The target was a PadR family transcriptional regulator from Halobacteria, possibly a single domain of it.

Target sequence: MAQADMTPRQTAPELTAFQRDLLFVIASVGPAKGTTVKGTLEDYYEGEINHGRLYPNLDTLVDSGLITKGQRDKRTNEYDLTARGESVLANRRAWESERLEGVSA

Starting nanobody, numbered sequentially along the chain, as is the target: QVQLVESGGGLVQAGGTLKLSCAASGSIYGILGMAWYRQAPGKQRELVASIFLGRIIEYADSVKGRFTISKDNAENTLYLRMNSLKPEDTAVYYCKASGFDGGSLPRYWGQGTQVTVSS

The predicted pose of the binder on its target:
């Protein structure tokens, strides 16, 4: 029974572009503090990301089961990608590849 | 498949320098990034330095200005030059690579190399 109802295809959750970029960063630098995730994405964007944008979006990704929020110490949180988060990114990559197949490939 | 092998660890006096290497074997496709982590006895593994998309570098606050991460793409080798070492830097240092491989997103870890800084 557990195998018989396998998901026929996985669709990306309804993620904003910002949330997807966070997943890619966390896939690369996780497990890591939020400040490391922030700094990495800021450097990629060449622009600042305020706390009021970053942390609610990280919390959304945690609530969606795509990343974990653990503790490094008593006052510092650490983020890492879950197996489901890995699947979401892999499926997105496959979807992109299918759409781009035949485009000056 | 990617295999990561760290080297360059050892015993060094405080204030000293070490250069860690992480040789990546095999074909690396779709790499998102590579990083160095460390784990001191009784502590959780922590990120030390990272390279995202081959050019975006971040350091933990505790090592900024002392450590330098770099990658030699021709040799497929990630480096960590550690200057002004402190006893608090004593840990096993691990190399990590993340990327895409045949419809999955594997994360590769090396076996680690011990760094011991005596006071």
């Amino acid at each position: 029974m557990a195998q018989a109802d396998m998901t026929p295809r996985q669709t990306a959750p309804e993620l904003t572009a910002f949330q997807r970029d966070l997943l890619f960063v966390i896939a690369s630098v996780g497990p890591a503090k939020g400040t490391t995730v922030k700094g990495t994405l800021e450097d990629y964007y060449e622009g600042e990301i305020n706390h009021g944008r970053l942390y609610p979006n990280l919390d959304t990704l945690v609530d969606s089961g795509l990343i974990t929020k653990g503790q490094r110490d008593k006052r510092t949180n650490e983020y890492d990608l879950t197996a489901r988060g890995e699947s979401v990114l892999a499926n997105r990559r496959a979807w992109e590849s299918e759409r781009l197949e035949g485009v000056s490939a | 498949q990617v295999q990561l092998v760290e080297s360059g660890g050892g015993l060094v006096q405080a204030g000293g320098t070490l250069k860690l290497s992480c040789a990546a074997s095999g074909s690396i496709y779709g790499i998102l990034g590579m990083a160095w982590y460390r784990q001191a006895p009784g502590k959780q593994r922590e990120l030390v330095a990272s390279i995202f998309l081959g050019r975006i570098i971040e350091y933990a606050d505790s090592v900024k200005g002392r450590f330098t991460i770099s990658k030699d793409n021709a040799e497929n080798t990630l480096y960590l030059r550690m200057n002004s070492l402190k006893p608090e830097d004593t840990a096993v240092y691990y190399c990590k690579a993340s990327g895409f491989d045949g419809g999955s997103l594997p994360r590769y870890w090396g076996q680690g190399t011990q760094v011991t800084v005596s006071s």

Every structure and effect described here came from prediction rather than measurement, and may not reflect real binding.

We begin with F52I/S104T/R107L, a variant predicted to bind far less strongly than the running best, which at this point was the starting design. The binder's F52, in CDR2, had rested against target residues F24, V25, S28 and T40. In CDR3, R107 had formed salt bridges with the target's D80 and E86, while S104 only grazed its A90. The variant could not be placed on the target with confidence. Giving up an aromatic ring and a positive charge were both plausible costs, though the substitutions could not be judged separately.

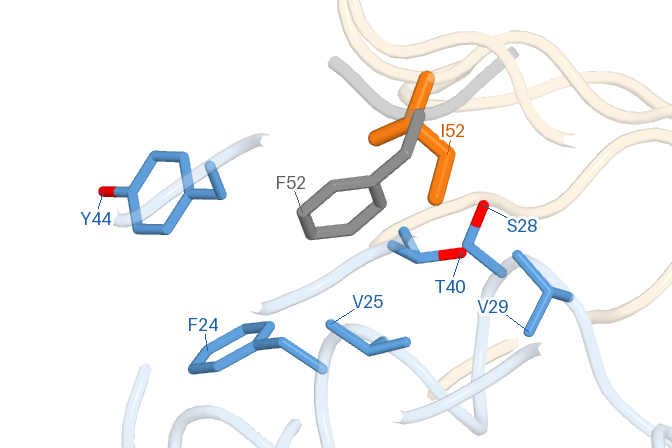
F52I, laid onto the earlier design's pose near target F24, V25, S28 and T40, with the old side chain gray, the new one orange and target residues blue. Here and below, any dashes link polar atoms that lie close in one sampled model; the text follows the consensus of the predictions, so the two can differ.

L105Y, compared with the running best, was predicted to reduce affinity for the target. This CDR3 leucine had lain against the target's helical residues A27 and L89. Tyrosine kept L89 but exchanged A27 for A90, and the binder's F100 lost contact with target F24. In this setting, the larger ring may have disturbed the packing of the loop.

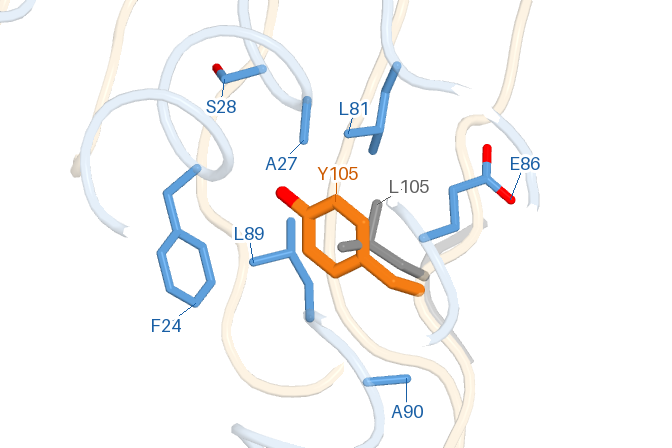
L105Y, with target A27, L89 and A90 among the surrounding residues.

The G30D variant engaged the target more strongly, in the prediction, than the running best did. Glycine at this CDR1 position had scarcely reached the target's R93, whereas aspartate formed a salt bridge with it. The binder's L105 also shifted from target A27 toward E86. Giving the arginine an oppositely charged partner was the likely benefit, and G30D became the running best.

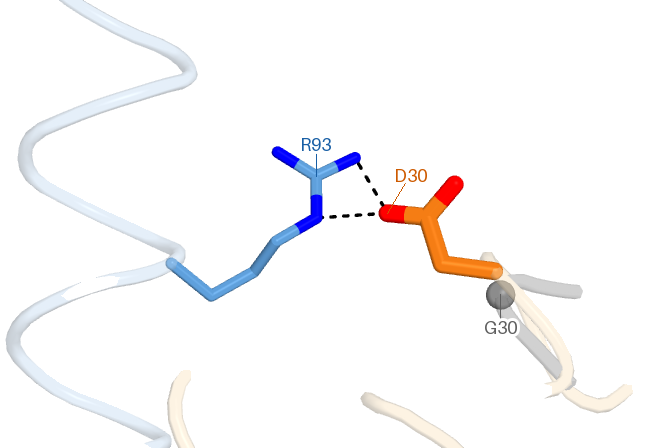
G30D beside target R93.

Once I51N/S98A/F100Y was made, the modelled interaction with the target was undermined. Binder position 51, in CDR2, only brushed target S28 before and after. In CDR3, S98A removed a hydrogen bond to the backbone of target A27. F100 had nestled among the target's F24, L89, A90 and R93; tyrosine kept A90 and R93 and hydrogen-bonded to the backbone of A94, but let go of F24 and L89. That hydrophobic packing may have been worth more than the new bond, although the other substitutions could also have contributed.

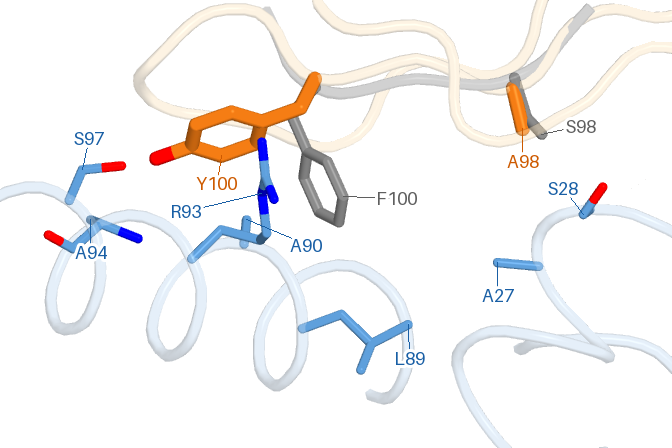
F100Y and S98A, with target A27, S28, L89, A90, R93 and A94.

The next design placed L105Y on the G30D background, and the model suggested that it left affinity lower than before. Leucine had touched the target's E86 and L89, while tyrosine lay against F24, L89, A90 and R93. These were the very partners of the binder's F100, which now lost F24 and L89. The rings appeared to be competing for the same patch.

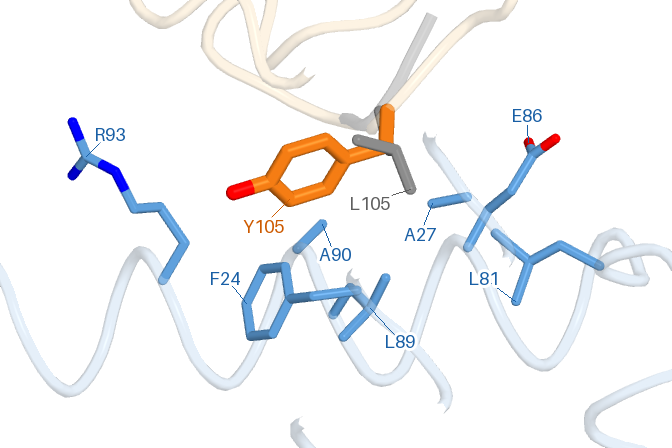
L105Y, with target F24, E86, L89, A90 and R93.

For F100L, the prediction was that the variant bound less strongly than the running best. Leucine still reached the target's F24 and R93, but no longer L89 or A90. Being hydrophobic was apparently insufficient here; the broad phenyl ring seemed necessary to span the patch.

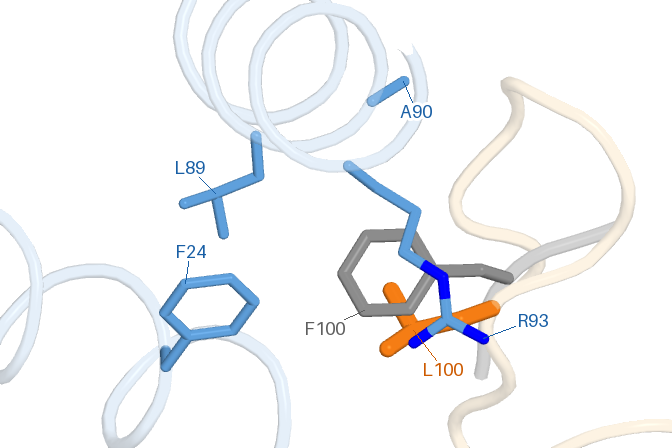
F100L amid target F24, L89, A90 and R93.

S50N was predicted to roughly preserve affinity for the target. This CDR2 serine had only light contact with target V29, whereas asparagine packed against it and hydrogen-bonded to S28. Elsewhere, however, the binder's L32 lost target S28, its E58 lost T40, and its K96 lost a hydrogen bond to the A27 backbone. Gains and losses seemed to cancel, and G30D remained the running best.

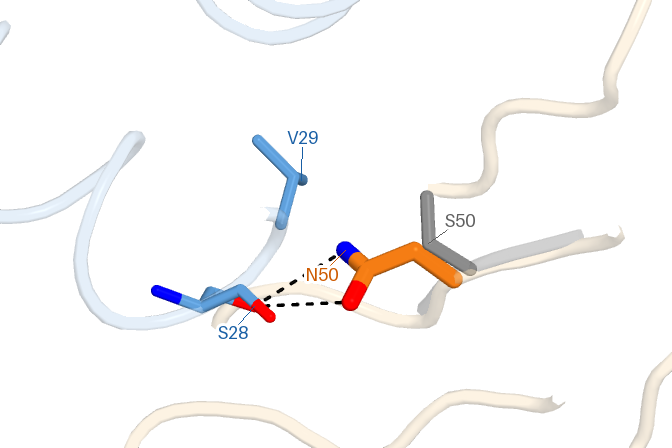
S50N next to target S28 and V29.

The D30Y/G33L/L53F variant was expected to engage the target far less strongly than the running best did. The binder's D30 had paired with target R93, its G33 in CDR1 had just skimmed S28, and its L53 in CDR2 had leaned on Y44. No reliable binding arrangement emerged for the variant. Removing the charge, or putting bulk where glycine had sat close to a target helix, could have been responsible, but no single substitution could be blamed.

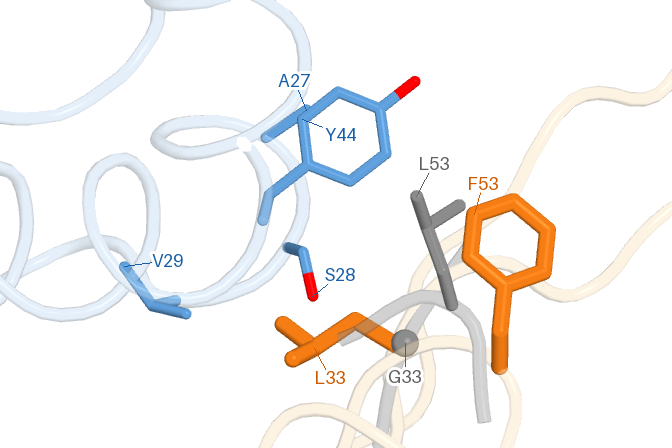
L53F and G33L, laid onto the earlier design's pose near target A27, S28, V29 and Y44.

Once S98A was made on its own, the predicted interaction was strengthened. The binder's serine had hydrogen-bonded to the backbone of target A27, and alanine only lightly touched A27 and S28. Meanwhile, the binder's L105 regained its packing against A27. Perhaps a small nonpolar residue let the loop settle better, showing that a hydrogen bond need not be a net benefit. The result also pointed to I51N or F100Y as the trouble in the earlier combination. G30D/S98A became the running best.

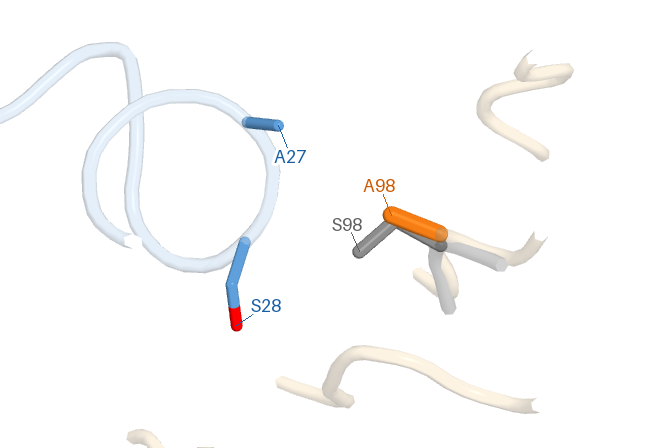
S98A beside target A27 and S28.

With L105Y on this new background, the model suggested affinity far lower than before. Leucine had bridged the target's A27 and L89; tyrosine left A27 and lay against F24, L89 and A90. Again the ring had moved toward the patch used by the binder's F100, though the contacts alone did not explain so large a drop.

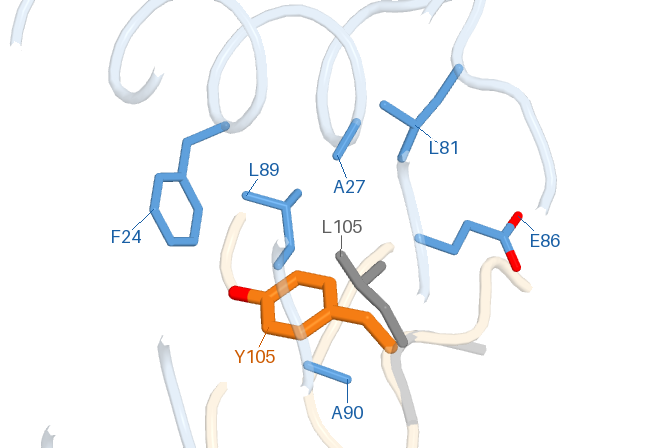
L105Y, with target F24, A27, L89 and A90.

When binding was computed for E58Q/S104L/L105Y, the variant bound less strongly than the running best. The binder's E58, in CDR2, had sat against target G39 and T40, close to the like charge of D43. Glutamine kept the packing without that repulsion. Leucine at binder position 104 only grazed target S87 and A90, and Y105 again traded A27 for A90. Any relief from removing the charge apparently failed to offset the changes in CDR3.

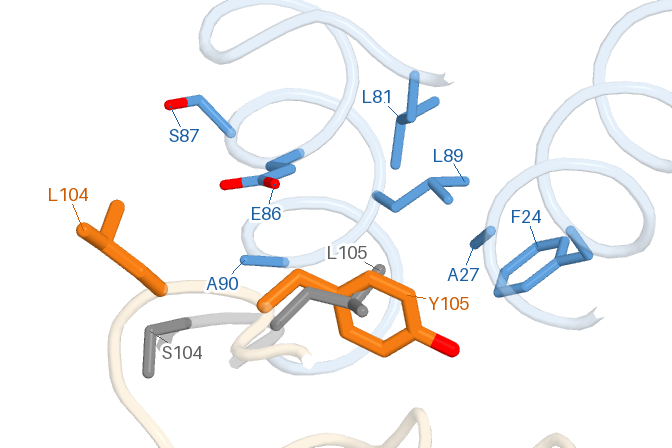
L105Y and S104L, with target A27, S87, L89 and A90.

L105I, compared with the running best, was predicted to reduce affinity sharply. Isoleucine kept the target's L89 but moved from A27 to A90, and the binder's F100 lost L89. Since leucine and isoleucine are the same size, shape seemed to matter: branching next to the backbone may have kept the side chain from reaching A27.

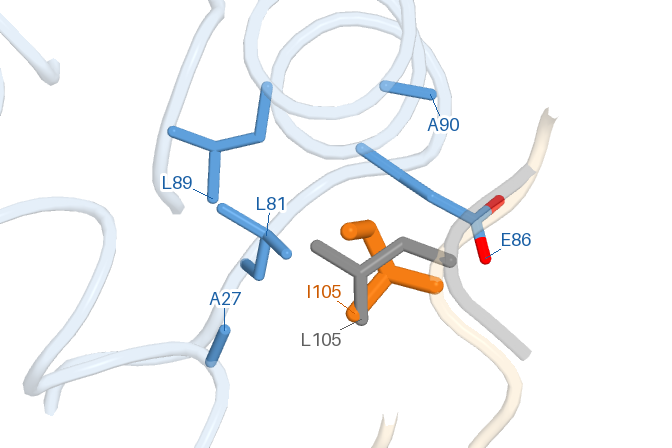
L105I, with target A27, L89 and A90.

In the model, the L32Y variant engaged the target less strongly than the running best did. Both side chains at this CDR1 position packed against the target's F24, A27 and S28, so the differences lay around them. The binder's L53 gained target F24 and its L105 gained A90, but F100 lost F24, K96 lost its bond to the A27 backbone, and framework residue Y37 lost its packing on target G30. The larger ring probably unsettled its neighbours.

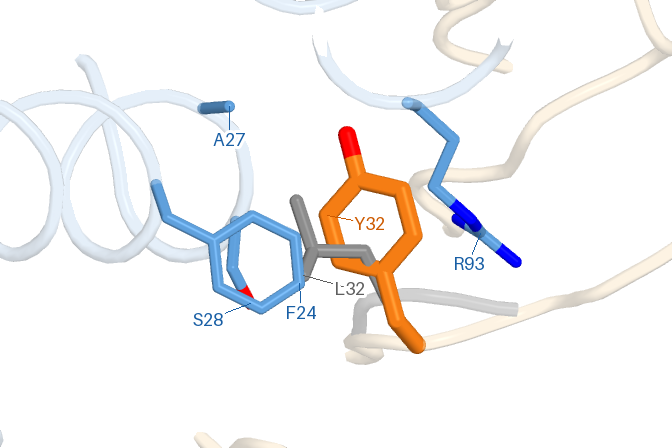
L32Y against target F24, A27 and S28.

Once R107K was made, the computed interaction was undermined. The binder's lysine retained the salt bridges to target D80 and E86, but lacked arginine's hydrogen bond to the backbone of L81, in a target strand. The binder's Y37 and L105 also lost packing against target G30 and A27, respectively. Charge alone seemed insufficient, and arginine's broader hydrogen-bonding group may have helped hold the loop in position.

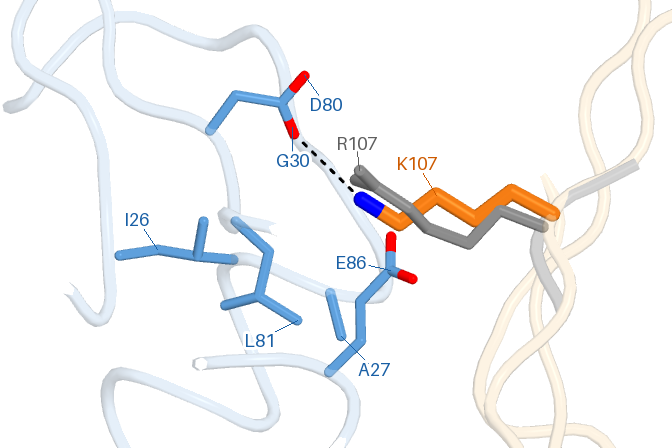
R107K, with target D80, L81 and E86.

The model suggested that D30Y, by itself, left affinity lower than before. The binder's salt bridge to target R93 disappeared, and tyrosine made only glancing contact with the arginine. Together with the result for glycine, this supported the idea that negative charge was what made position 30 useful.

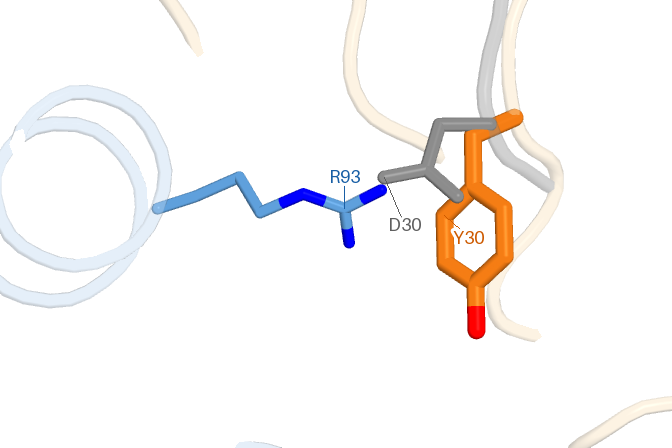
D30Y beside target R93.

The F100R variant was predicted to bind far less strongly than the running best. Of phenylalanine's partners on the target, F24, L89, A90 and R93, arginine kept only R93, bringing like charges together. The binder's L105 also lost target A27. Lost hydrophobic packing and added repulsion probably compounded each other.

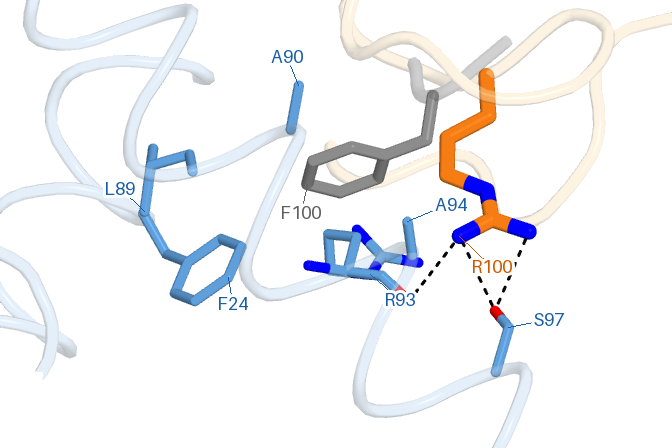
F100R, with target F24, L89, A90 and R93.

E58Q/L105Y/P106V, compared with the running best, was predicted to enhance affinity for the target. The binder's Q58 removed the like charge near target D43, kept its packing on G39 and T40, and hydrogen-bonded to the G39 backbone. Y105 now took a different position, leaving target L89 to pack against A27, L81 and E86 and hydrogen-bond to the A27 backbone. The binder's D30 gained packing on target R93, while its K96 lost the bond to A27 and its R107 lost the salt bridge to E86.

Neither proline nor valine at binder position 106 made lasting contact with the target. Yet E58Q and L105Y had fared poorly alongside S104L, so replacing the rigid proline may have let CDR3 seat the tyrosine away from F100's patch. That remained an inference, since P106V was never tried alone. All three substitutions entered the running best.

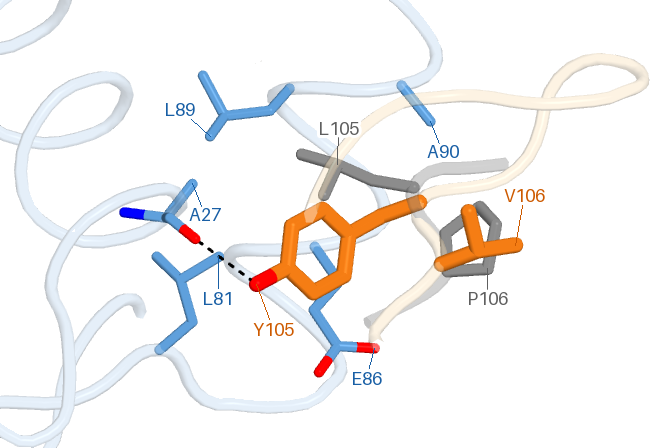
L105Y and P106V, with target A27, L81, E86 and L89.

The M34E variant was expected to engage the target about as strongly as the running best did. Neither residue at this CDR1 position held a steady contact with the target. The binder's Y37 gained a hydrogen bond to the backbone of target P31, and its D30 lost some packing against R93. These small changes offered no clear advantage, and methionine was kept.

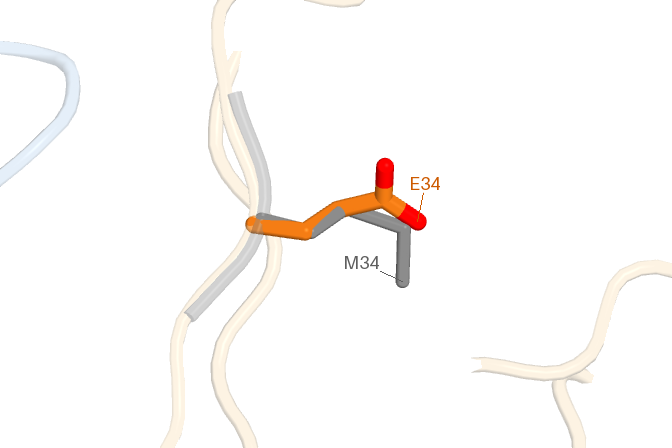
M34E, with no target residue close enough to be drawn.

The best design overall therefore carried G30D/E58Q/S98A/L105Y/P106V. It had a confidently modelled interface and was predicted to bind far more strongly than the starting nanobody.

Final sequence: QVQLVESGGGLVQAGGTLKLSCAASGSIYDILGMAWYRQAPGKQRELVASIFLGRIIQYADSVKGRFTISKDNAENTLYLRMNSLKPEDTAVYYCKAAGFDGGSYVRYWGQGTQVTVSS

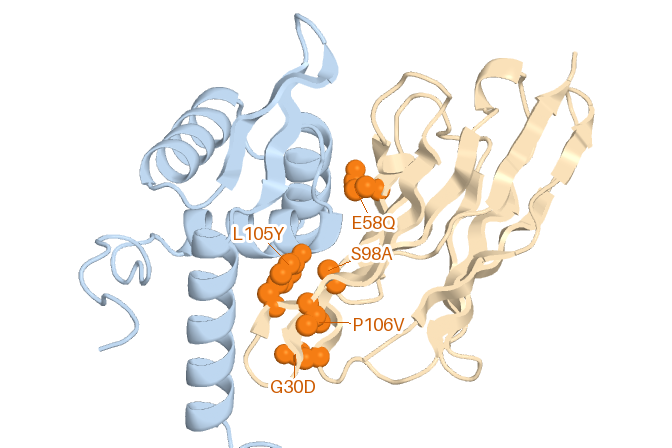
The whole final complex, with the target pale blue, the binder pale orange and the side chains that differ from the start as orange spheres.

So what did this target want from a binder? The predictions favored phenylalanine at binder position 100, spanning target F24, L89, A90 and R93, with aspartate at 30 to pair with R93. They favored arginine at 107 facing target D80, and leucine at 32 and alanine at 98 against the helix bearing A27 and S28. At binder position 105, leucine was preferred unless tyrosine could reach target A27 and L81, which happened only together with Q58 and V106. Neutral glutamine at 58 plausibly suited the nearby target D43.

The modelled interface also rested on the binder's F52, L53 and I56, hydrophobic side chains covering the target's helical surface from F24 to Y44, and on Y37 and K96, which hydrogen-bonded to the backbone around target G30. None of these was tested alone. The predictions argued against a positive charge beside target R93, a smaller side chain at binder position 100, lysine at 107, extra bulk at 32, and any residue at 105 that abandoned target A27 for the patch already occupied by the binder's F100.